# A nanobody against a MaoC-like domain-containing protein

The target was a MaoC-like domain-containing protein from Alphaproteobacteria.

Target sequence: MQYSKMFFEDFKIGLVLKTESKKITKKEIISFAKNYDPQDFHIDEKKAKNGPFGTLVSSGFMTLGVSFTQFFETGVVKDTSMGAWGIDELRWTYPVYPDDELKSEVKVLEKKLSSKNPNKGTVRTLNTVTNQNNKVVMTWIANFLIKTKN

Starting nanobody, numbered sequentially along the chain: QVQLVESGGGLAKPGGSLRLSCVATGTILGIWSMGWYRQAPGKDRELVAEIFNTGLIIYADSVKGRFTISRDDAKNAVYLQMSDLKSEDTAVYYCNIMAWIREGPLRALQKYWGQGTRVTVSS

Co-folded model of the target and the binder:
Amino acid sequence: MQYSKMFFEDFKIGLVLKTESKKITKKEIISFAKNYDPQDFHIDEKKAKNGPFGTLVSSGFMTLGVSFTQFFETGVVKDTSMGAWGIDELRWTYPVYPDDELKSEVKVLEKKLSSKNPNKGTVRTLNTVTNQNNKVVMTWIANFLIKTKN
Amino acid sequence: QVQLVESGGGLAKPGGSLRLSCVATGTILGIWSMGWYRQAPGKDRELVAEIFNTGLIIYADSVKGRFTISRDDAKNAVYLQMSDLKSEDTAVYYCNIMAWIREGPLRALQKYWGQGTRVTVSS
């Protein structure tokens, strides 16, 4: 990772952070889906062939977890994150297949200091997830709570 | 195939103005966002401005108040009016769009980049 820890003040509007790629394995797809999205086309290759996607595909909820993990692994919110109050405009825009390589771009859209607690503020980010063929597989807007320097 | 063609770059003096244009051609089902990035020698590419199909516009802090982005959906075009130019604005400027295209029975949202247009601000 090429980034240092960032406080609220460090998140400039228009900043774009890029993540490392992650390969999405069949094993991960099935394991996640058995716990959190147990639809046949996420679990069972044979049934998925006759399903709406014609093959096994990842749960969109797994893709969301991967995208957040990729952001977290940049280190920019290490010890400065105070969680998040919501996600806006989540869209799954293209299927995710076994062995896809996903990466995220995190773009700062807006930020607002807490009026009641100056020790934190909201950093609103557009998160764009692309595969190895430059297809966007998901977009989502996060409302992260981030500590101020003081 | 979607292609982006930038124009309008060149040489300007500090305090001057330039207007960049980018036109997208090819089979496009719709454009989700259009924007401008720039890259100075030895530096990473950075966002300058972006305009979304929702009407949201963002500007990098370094250009806010000096640059204005606009789009013309009938022409699949995006423009960047650059005013009060400074030497630190010297860079290659790249048009970027996120556009819906047809891919077999699916549609896909895909990023496209122009080849870049050079802007040089010097006395």
């Amino acid at each position: 990772m090429q980034y240092s820890k960032m406080f609220f003040e460090d998140f400039k509007i228009g900043l774009v952070l890029k993540t490392e790629s992650k390969k999405i394995t069949k094993k991960e797809i099935i394991s996640f889906a058995k716990n959190y999205d147990p639809q046949d086309f996420h679990i069972d290759e044979k049934k998925a062939k006759n399903g709406p996607f014609g093959t096994l595909v990842s749960s969109g909820f797994m893709t969301l977890g991967v995208s957040f993990t990729q952001f977290f692994e940049t280190g920019v919110v290490k010890d400065t994150s105070m969680g998040a109050w919501g996600i806006d405009e989540l869209r799954w825009t293209y299927p995710v297949y076994p062995d896809d390589e996903l990466k995220s771009e995190v773009k700062v859209l807006e930020k607002k200091l807490s009026s009641k607690n100056p020790n934190k503020g909201t950093v609103r980010t557009l998160n764009t997830v692309t595969n190895q063929n430059n297809k966007v597989v998901m977009t989502w807007i996060a409302n992260f709570l981030i500590k101020t320097k003081n | 195939q979607v292609q982006l063609v930038e124009s309008g770059g060149g040489l300007a003096k500090p305090g001057g103005s330039l207007r960049l244009s980018c036109v997208a051609t090819g089979t496009i089902l719709g454009i989700w966002s259009m924007g401008w990035y720039r890259q100075a020698p030895g530096k990473d590419r950075e966002l300058v401005a972006e305009i979304f199909n929702t009407g949201l516009i963002i500007y990098a802090d370094s250009v806010k108040g000096r640059f204005t982005i606009s789009r013309d959906d009938a022409k699949n075009a995006v423009y960047l009016q650059m005013s009060d130019l400074k030497s630190e604005d010297t860079a290659v400027y790249y048009c970027n769009i996120m556009a819906w295209i047809r891919e077999g029975p699916l549609r896909a949202l895909q990023k496209y980049w122009g080849q870049g247009t050079r802007v040089t601000v010097s006395s």

Every structure and outcome here reflects a computer prediction of the interface, and none was measured at the bench.

## CDR3 and the target loops around Tyr94 and Lys135

The first variant was p.Glu103Met/p.Gln110Trp. In the binder's CDR3, Glu103 had packed against and hydrogen-bonded to target Tyr94 and formed a salt bridge with target Lys135, to which Gln110 was also hydrogen-bonded. The prediction: a far worse binder. The nanobody could not be placed reliably, so the starting design stayed as the baseline. Losing the polar partners of Lys135 was a plausible cause, though the two replacements could not be separated.

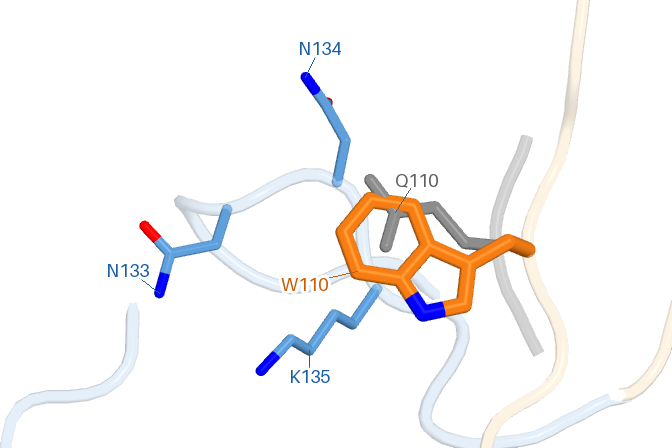
Replacement p.Gln110Trp beside target Asn133, Asn134 and Lys135, with the old side chain gray, the new one orange and target residues blue. These views use one predicted model apiece and draw its polar contacts as dashes; a bond that most other predictions lack is treated as absent in the text.

Next, p.Glu103Gln/p.Leu106Phe changed the same glutamate along with binder Leu106, which had rested on target Pro95. The computed annotation read: probably a far worse binder. Again no dependable binding arrangement emerged. Glutamine can hydrogen-bond but cannot form a salt bridge, so the missing charge was a suspect, as was the bulk of phenylalanine.

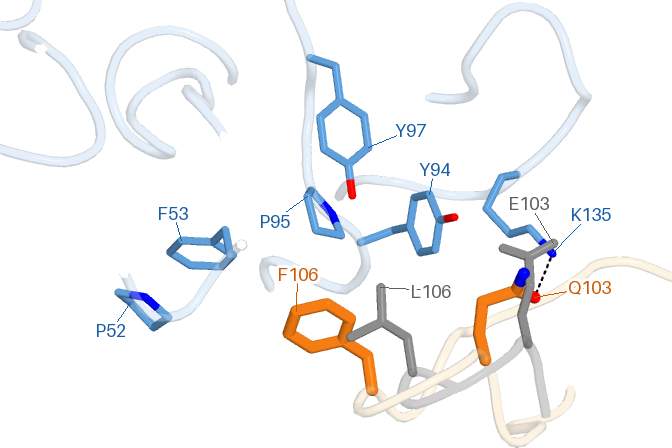
Replacements p.Glu103Gln/p.Leu106Phe near target Tyr94, Pro95, Tyr97 and Lys135.

Variant p.Leu106Met changed only the leucine lying against target Pro95. In its presence, predicted binding appeared enhanced, and it became the baseline. Met106 kept Pro95 and also reached target Tyr94. Its flexible, unbranched side chain probably fitted along both rings better than leucine had.

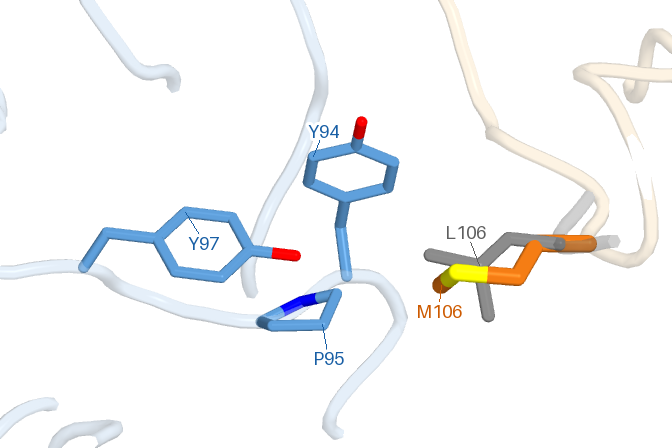
Replacement p.Leu106Met with target Tyr94, Pro95 and Tyr97.

Binder Ala108, which sat against target Tyr94 and Lys135, was then enlarged. For p.Ala108Tyr, the prediction: a worse binder. Tyr108 touched the same residues, but Glu103 lost its hold on Tyr94, and Gln110 traded its hydrogen bond to Lys135 for one to the backbone of target Asn134. New packing of binder Met98 and Lys111 on target Val136 did not compensate. The ring had likely displaced its polar neighbors, and alanine was kept.

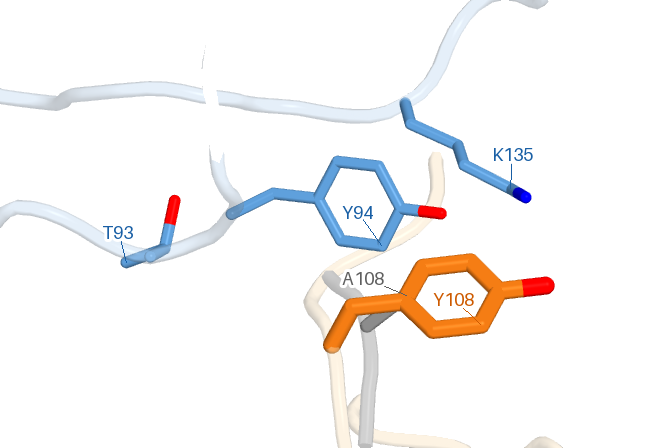
Replacement p.Ala108Tyr with target Thr93, Tyr94 and Lys135.

Variant p.Ala108Gln/p.Leu109Trp altered that alanine and the adjacent binder Leu109, which had packed on target Val136 and shared a backbone hydrogen bond with it. It was annotated as probably a far worse binder, with no trustworthy complex predicted. Either larger side chain might have pushed the paired backbones apart.

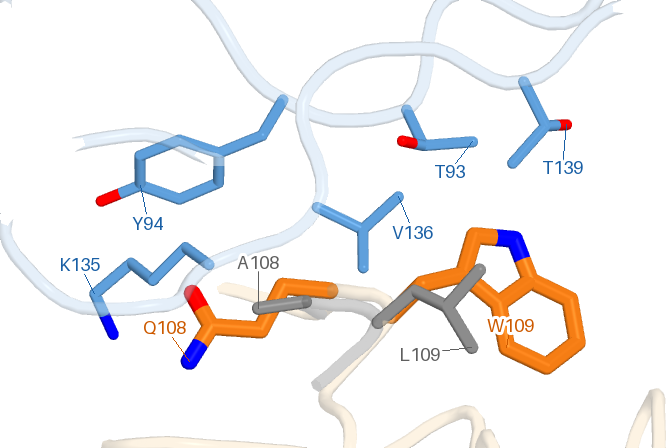
Replacements p.Ala108Gln/p.Leu109Trp among target Thr93, Tyr94, Lys135, Val136 and Thr139.

## The CDRs across the target's strands and adjoining loops

In p.Trp32Tyr/p.Ala99Val, the CDR1 tryptophan had lain on target Leu126, while the CDR3 alanine had made no lasting target contact. With this pair present, predicted binding appeared enhanced, and both replacements entered the baseline. Tyr32 only grazed target Leu126 and Thr139, Val99 remained out of steady contact, and binder Gln110 gained a hydrogen bond to the backbone of target Asn134. These contacts did little to explain the gain, which may have come from loop shape.

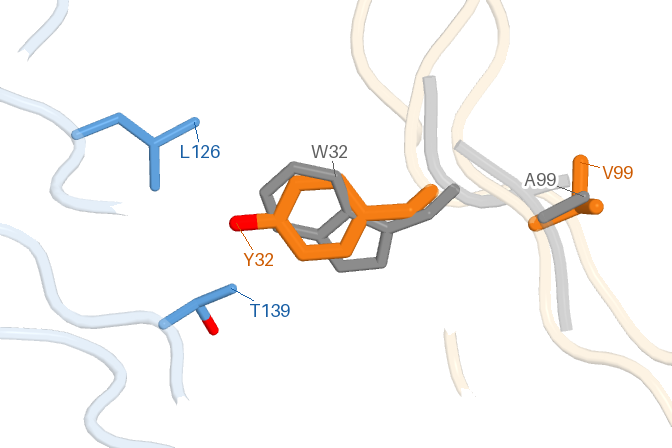
Replacements p.Trp32Tyr/p.Ala99Val, with target Leu126 and Thr139.

Variant p.Phe52Leu/p.Met98Val/p.Leu109Ser shrank several hydrophobic side chains. In the baseline, binder Phe52 had covered target Leu109 and Leu126, and Met98 had met target Thr128. The binder's own Leu109 had packed on target Thr93 and Val136 alongside its backbone bond. The prediction: a far worse binder. No convincing placement was found, perhaps because too much nonpolar surface was removed at once.

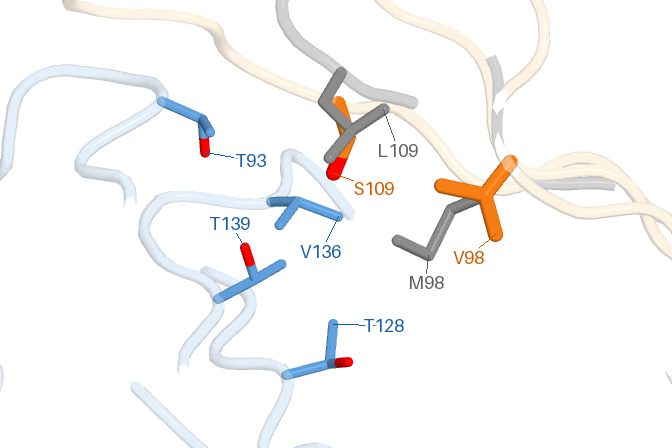
Replacements p.Met98Val/p.Leu109Ser, laid onto the earlier design's pose, with target Thr93, Thr128, Val136 and Thr139.

Then came p.Met106Val/p.Gln110Trp/p.Lys111Leu. Met106 had spanned target Tyr94 and Pro95, Gln110 had hydrogen-bonded to target Asn134 and Lys135, and Lys111 had formed a salt bridge with target Glu105. The computed annotation was probably a worse binder. Val106 made no stable contact. Trp110 packed on Asn134 and Lys135, Leu111 packed on target Val136 and made a backbone bond with Asn134, and framework Tyr37 reached target Val16. The added contacts apparently did not repay the lost salt bridge, side-chain hydrogen bonds and methionine packing.

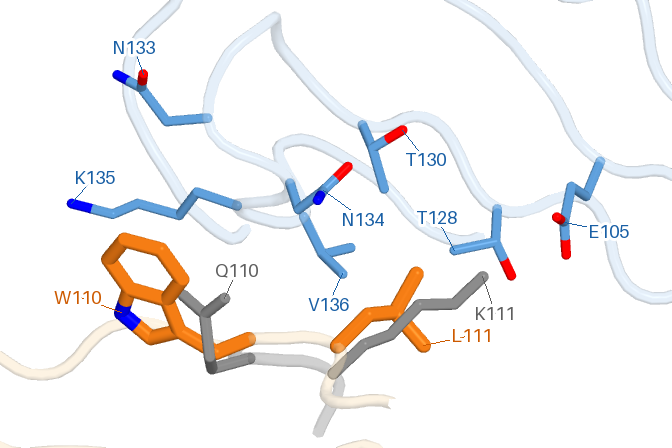
Replacements p.Gln110Trp/p.Lys111Leu near target Glu105, Asn134, Lys135 and Val136.

In CDR2, p.Leu56Phe replaced a leucine that had leaned on target Leu109. In its presence, predicted binding appeared essentially unaffected, and the baseline stood. Phe56 extended to target Glu110, and framework Leu47 packed on target Lys107. A ring evidently had room here, but probably gained little from lying against a charged side chain.

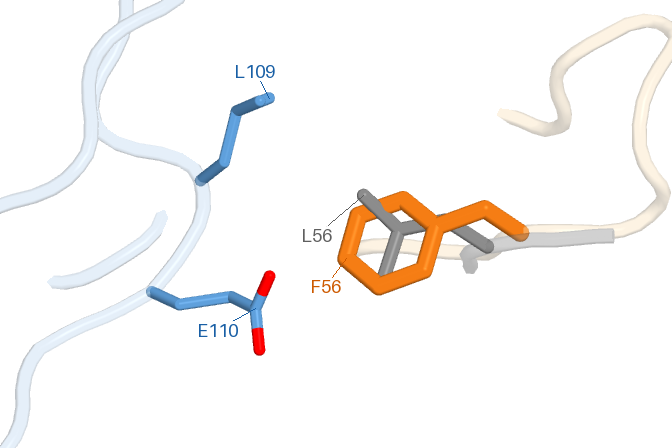
Replacement p.Leu56Phe with target Leu109 and Glu110.

Variant p.Tyr32Asn/p.Tyr59Asp/p.Leu109Ile touched all three CDRs. Tyr32 had brushed target Leu126 and Thr139, Tyr59 had brushed target Ile13, and binder Leu109 had held target Thr93 and Val136. The prediction: a far worse binder. Asn32 had no persistent contact, Asp59 still skimmed Ile13, and Ile109 kept the leucine's contacts, while binder Met98 left target Thr128. These small shifts did not reveal which replacement was responsible.

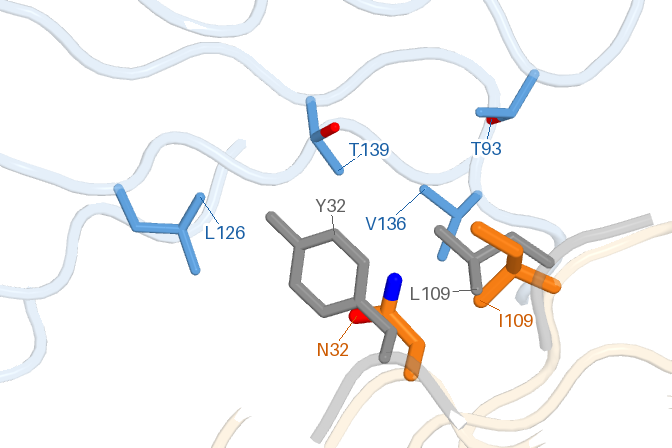
Replacements p.Tyr32Asn/p.Leu109Ile with target Thr93, Leu126, Val136 and Thr139.

Replacement p.Leu109Ile was then tried alone, on the binder leucine that contacted target Thr93 and Val136. Its computed annotation was probably a far worse binder, so it could account for a drop like the preceding one by itself. Ile109 retained the packing and backbone bond, and Gln110 packed on target Lys135. However, binder Met98 again lost target Thr128, and Ile58 lost target Ile13. Branching next to the backbone may have shifted how the nanobody sat, although the contacts hardly explained so large a penalty.

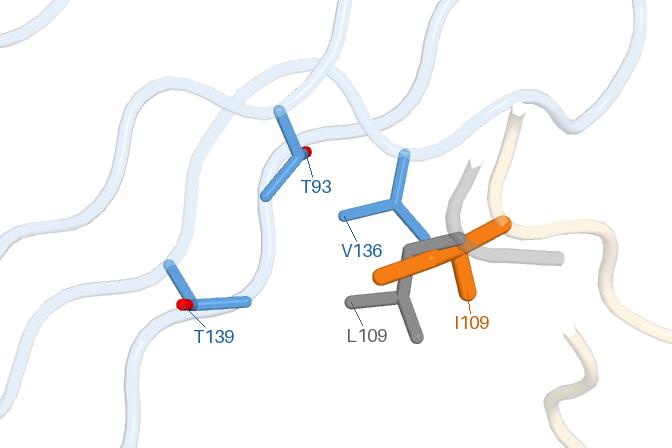
Replacement p.Leu109Ile with target Thr93, Val136 and Thr139.

## CDR2 near target Glu110 and CDR3 near target Lys135

In p.Leu56Lys/p.Ile101Val/p.Glu103Asp, binder Leu56 had packed on target Leu109, Ile101 had lacked a steady partner, and Glu103 had bonded to target Tyr94 and Lys135. With these replacements, predicted binding appeared enhanced, and all were carried into the baseline.

Lys56 packed against target Glu110 and formed a salt bridge with it. Asp103 preserved the glutamate's hydrogen bond and salt bridge, and Val101 remained without a regular contact. Binder Gln110 gained packing on Lys135 but lost its bond to target Asn134, while binder Ile58 and Leu109 let go of target Ile13 and Thr93, respectively. The new charge pair was an attractive explanation, but no variant isolated it.

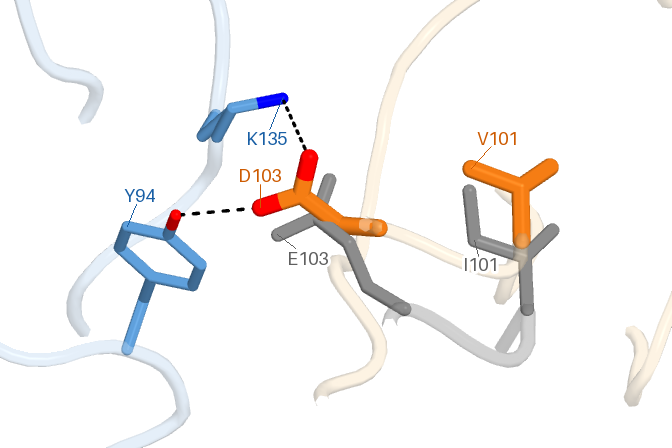
Replacements p.Ile101Val/p.Glu103Asp, with target Tyr94 and Lys135.

Variant p.Leu109Gly/p.Gln110Ile removed the binder side chain resting on target Val136 and replaced the glutamine resting on target Lys135. The prediction: a worse binder. Gly109 kept the backbone hydrogen bond but offered no packing, Ile110 only skirted target Asn134 and Lys135, and binder Met98 moved from target Thr128 to Val136. This suggested that the backbone bond needed support from the surrounding side chains.

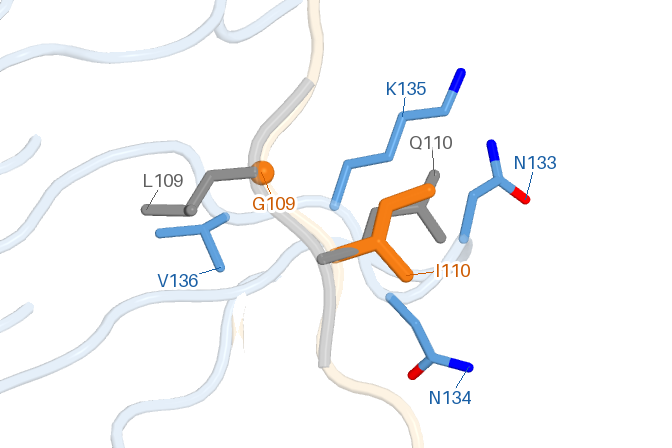
Replacements p.Leu109Gly/p.Gln110Ile with target Asn133, Asn134, Lys135 and Val136.

In p.Tyr32Pro/p.Ile58Val, the tyrosine had lightly touched target Leu126 and Thr139, and the CDR2 isoleucine had packed on target Lys107 and Leu109. It was annotated from the prediction as probably a far worse binder. Pro32 had no consistent contact, and Val58 just reached target Ile13 and Leu109. Binder Phe52 also lost target Leu109, and Met98 lost target Thr128. The shorter valine, a proline-constrained CDR1, or both may have loosened the fit across the strands.

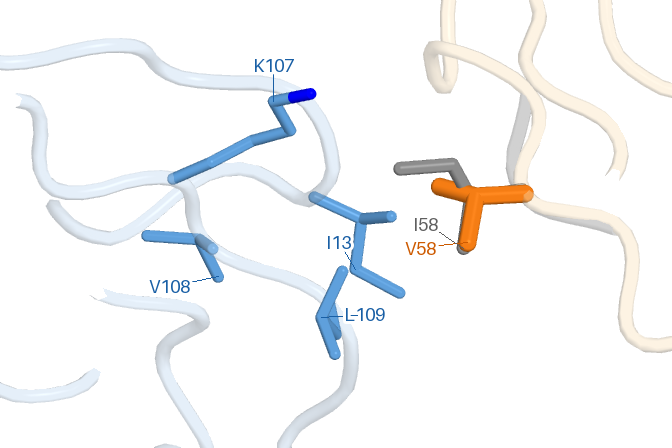
Replacement p.Ile58Val with target Ile13, Lys107, Val108 and Leu109.

Variant p.Ile58Trp/p.Leu109Met/p.Gln110Ser changed that same isoleucine, plus the CDR3 residues lying on target Val136 and Lys135. In its presence, predicted binding appeared greatly diminished. Trp58 packed on target Leu109 and Glu110 but not Lys107, and binder Phe52 came off target Leu109. Met109 kept the Val136 contacts, and Ser110 hydrogen-bonded to the backbone of target Asn134. Binder Leu47 gained a backbone bond with target Gly14, and Asp103 packed on target Tyr94. Despite these additions, tryptophan may have disturbed CDR2, or methionine may have fitted less well than leucine.

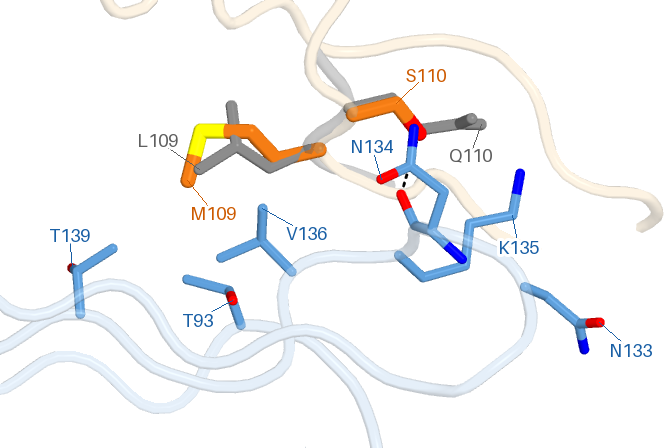
Replacements p.Leu109Met/p.Gln110Ser near target Thr93, Asn134, Lys135 and Val136.

Next was p.Lys56Asn/p.Trp100Leu/p.Asp103Leu. Lys56 had paired with target Glu110, Trp100 had packed on target Thr93, and Asp103 had bonded to target Tyr94 and Lys135. The prediction: a far worse binder, with no reliable docked structure. Removing charges at separate parts of the interface, together with an aromatic contact, probably left too little to orient the nanobody.

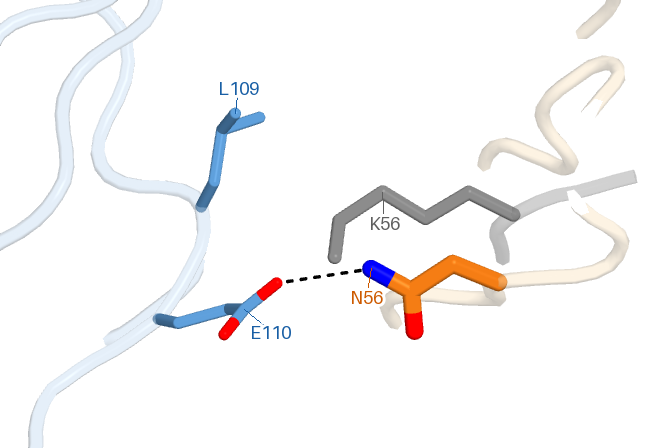
Replacement p.Lys56Asn with target Leu109 and Glu110.

Variant p.Asp103Gln/p.Ala108Asp/p.Lys111His changed the aspartate and alanine that had engaged target Tyr94 and Lys135, and the lysine paired with target Glu105. The computed annotation was probably a far worse binder, and the complex could not be modelled with confidence. An acid at binder position 108 did not rescue the loss of one at 103. It may have been too large for the site, and the mostly neutral histidine was probably a poor partner for Glu105.

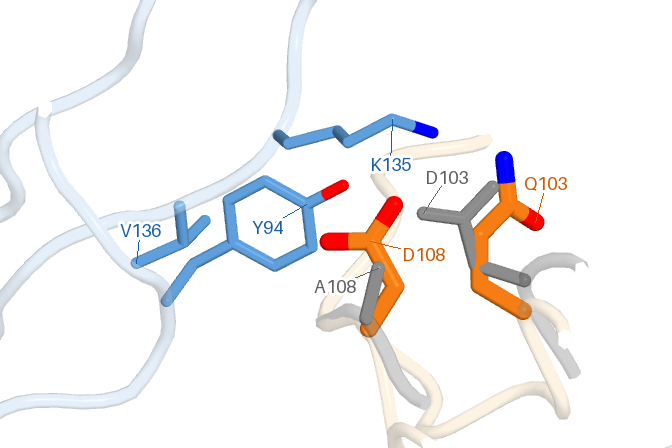
Replacements p.Asp103Gln/p.Ala108Asp, laid onto the earlier design's pose, with target Tyr94, Lys135 and Val136.

## The resulting interface

The best design overall carried p.Trp32Tyr/p.Leu56Lys/p.Ala99Val/p.Ile101Val/p.Glu103Asp/p.Leu106Met. It was predicted to bind far better than the starting nanobody, and its interface was modelled with confidence.

Final sequence: QVQLVESGGGLAKPGGSLRLSCVATGTILGIYSMGWYRQAPGKDRELVAEIFNTGKIIYADSVKGRFTISRDDAKNAVYLQMSDLKSEDTAVYYCNIMVWVRDGPMRALQKYWGQGTRVTVSS

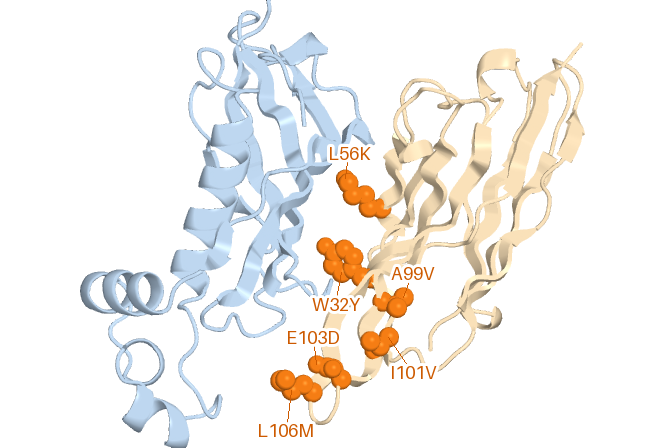
The whole final complex, with the target pale blue, the binder pale orange and side chains that differ from the start as orange spheres.

The predictions favored complementary charges spread across the site. Binder position 103 called for an acid, glutamate or aspartate, to engage target Tyr94 and Lys135. Every variant without one lost its reliable placement, although each also carried other replacements. Binder Lys56 faced target Glu110, and Lys111 faced target Glu105. Target Lys107 was held by binder Glu50 and Tyr37, neither of which was varied.

Between those charges, the predictions favored closely fitted packing. In CDR3, that meant flexible Met106 on target Tyr94 and Pro95, small Ala108 and polar Gln110 beside target Lys135, and Leu109 on target Val136 with its backbone bond intact. Binder Met98 and Trp100 covered target Thr128 and Thr93, while Phe52 and Ile58 covered the strand surface formed by target Lys107, Leu109 and Leu126. Of the individual replacements, only p.Leu106Met was shown to improve predicted binding alone.

The predictions argued against neutralizing binder position 103, enlarging Ala108, resizing Ile58, or replacing the binder's Leu109, even with isoleucine. They also gave no reward to extra bulk or extra contacts when these came at the expense of the existing charge pairs and packing.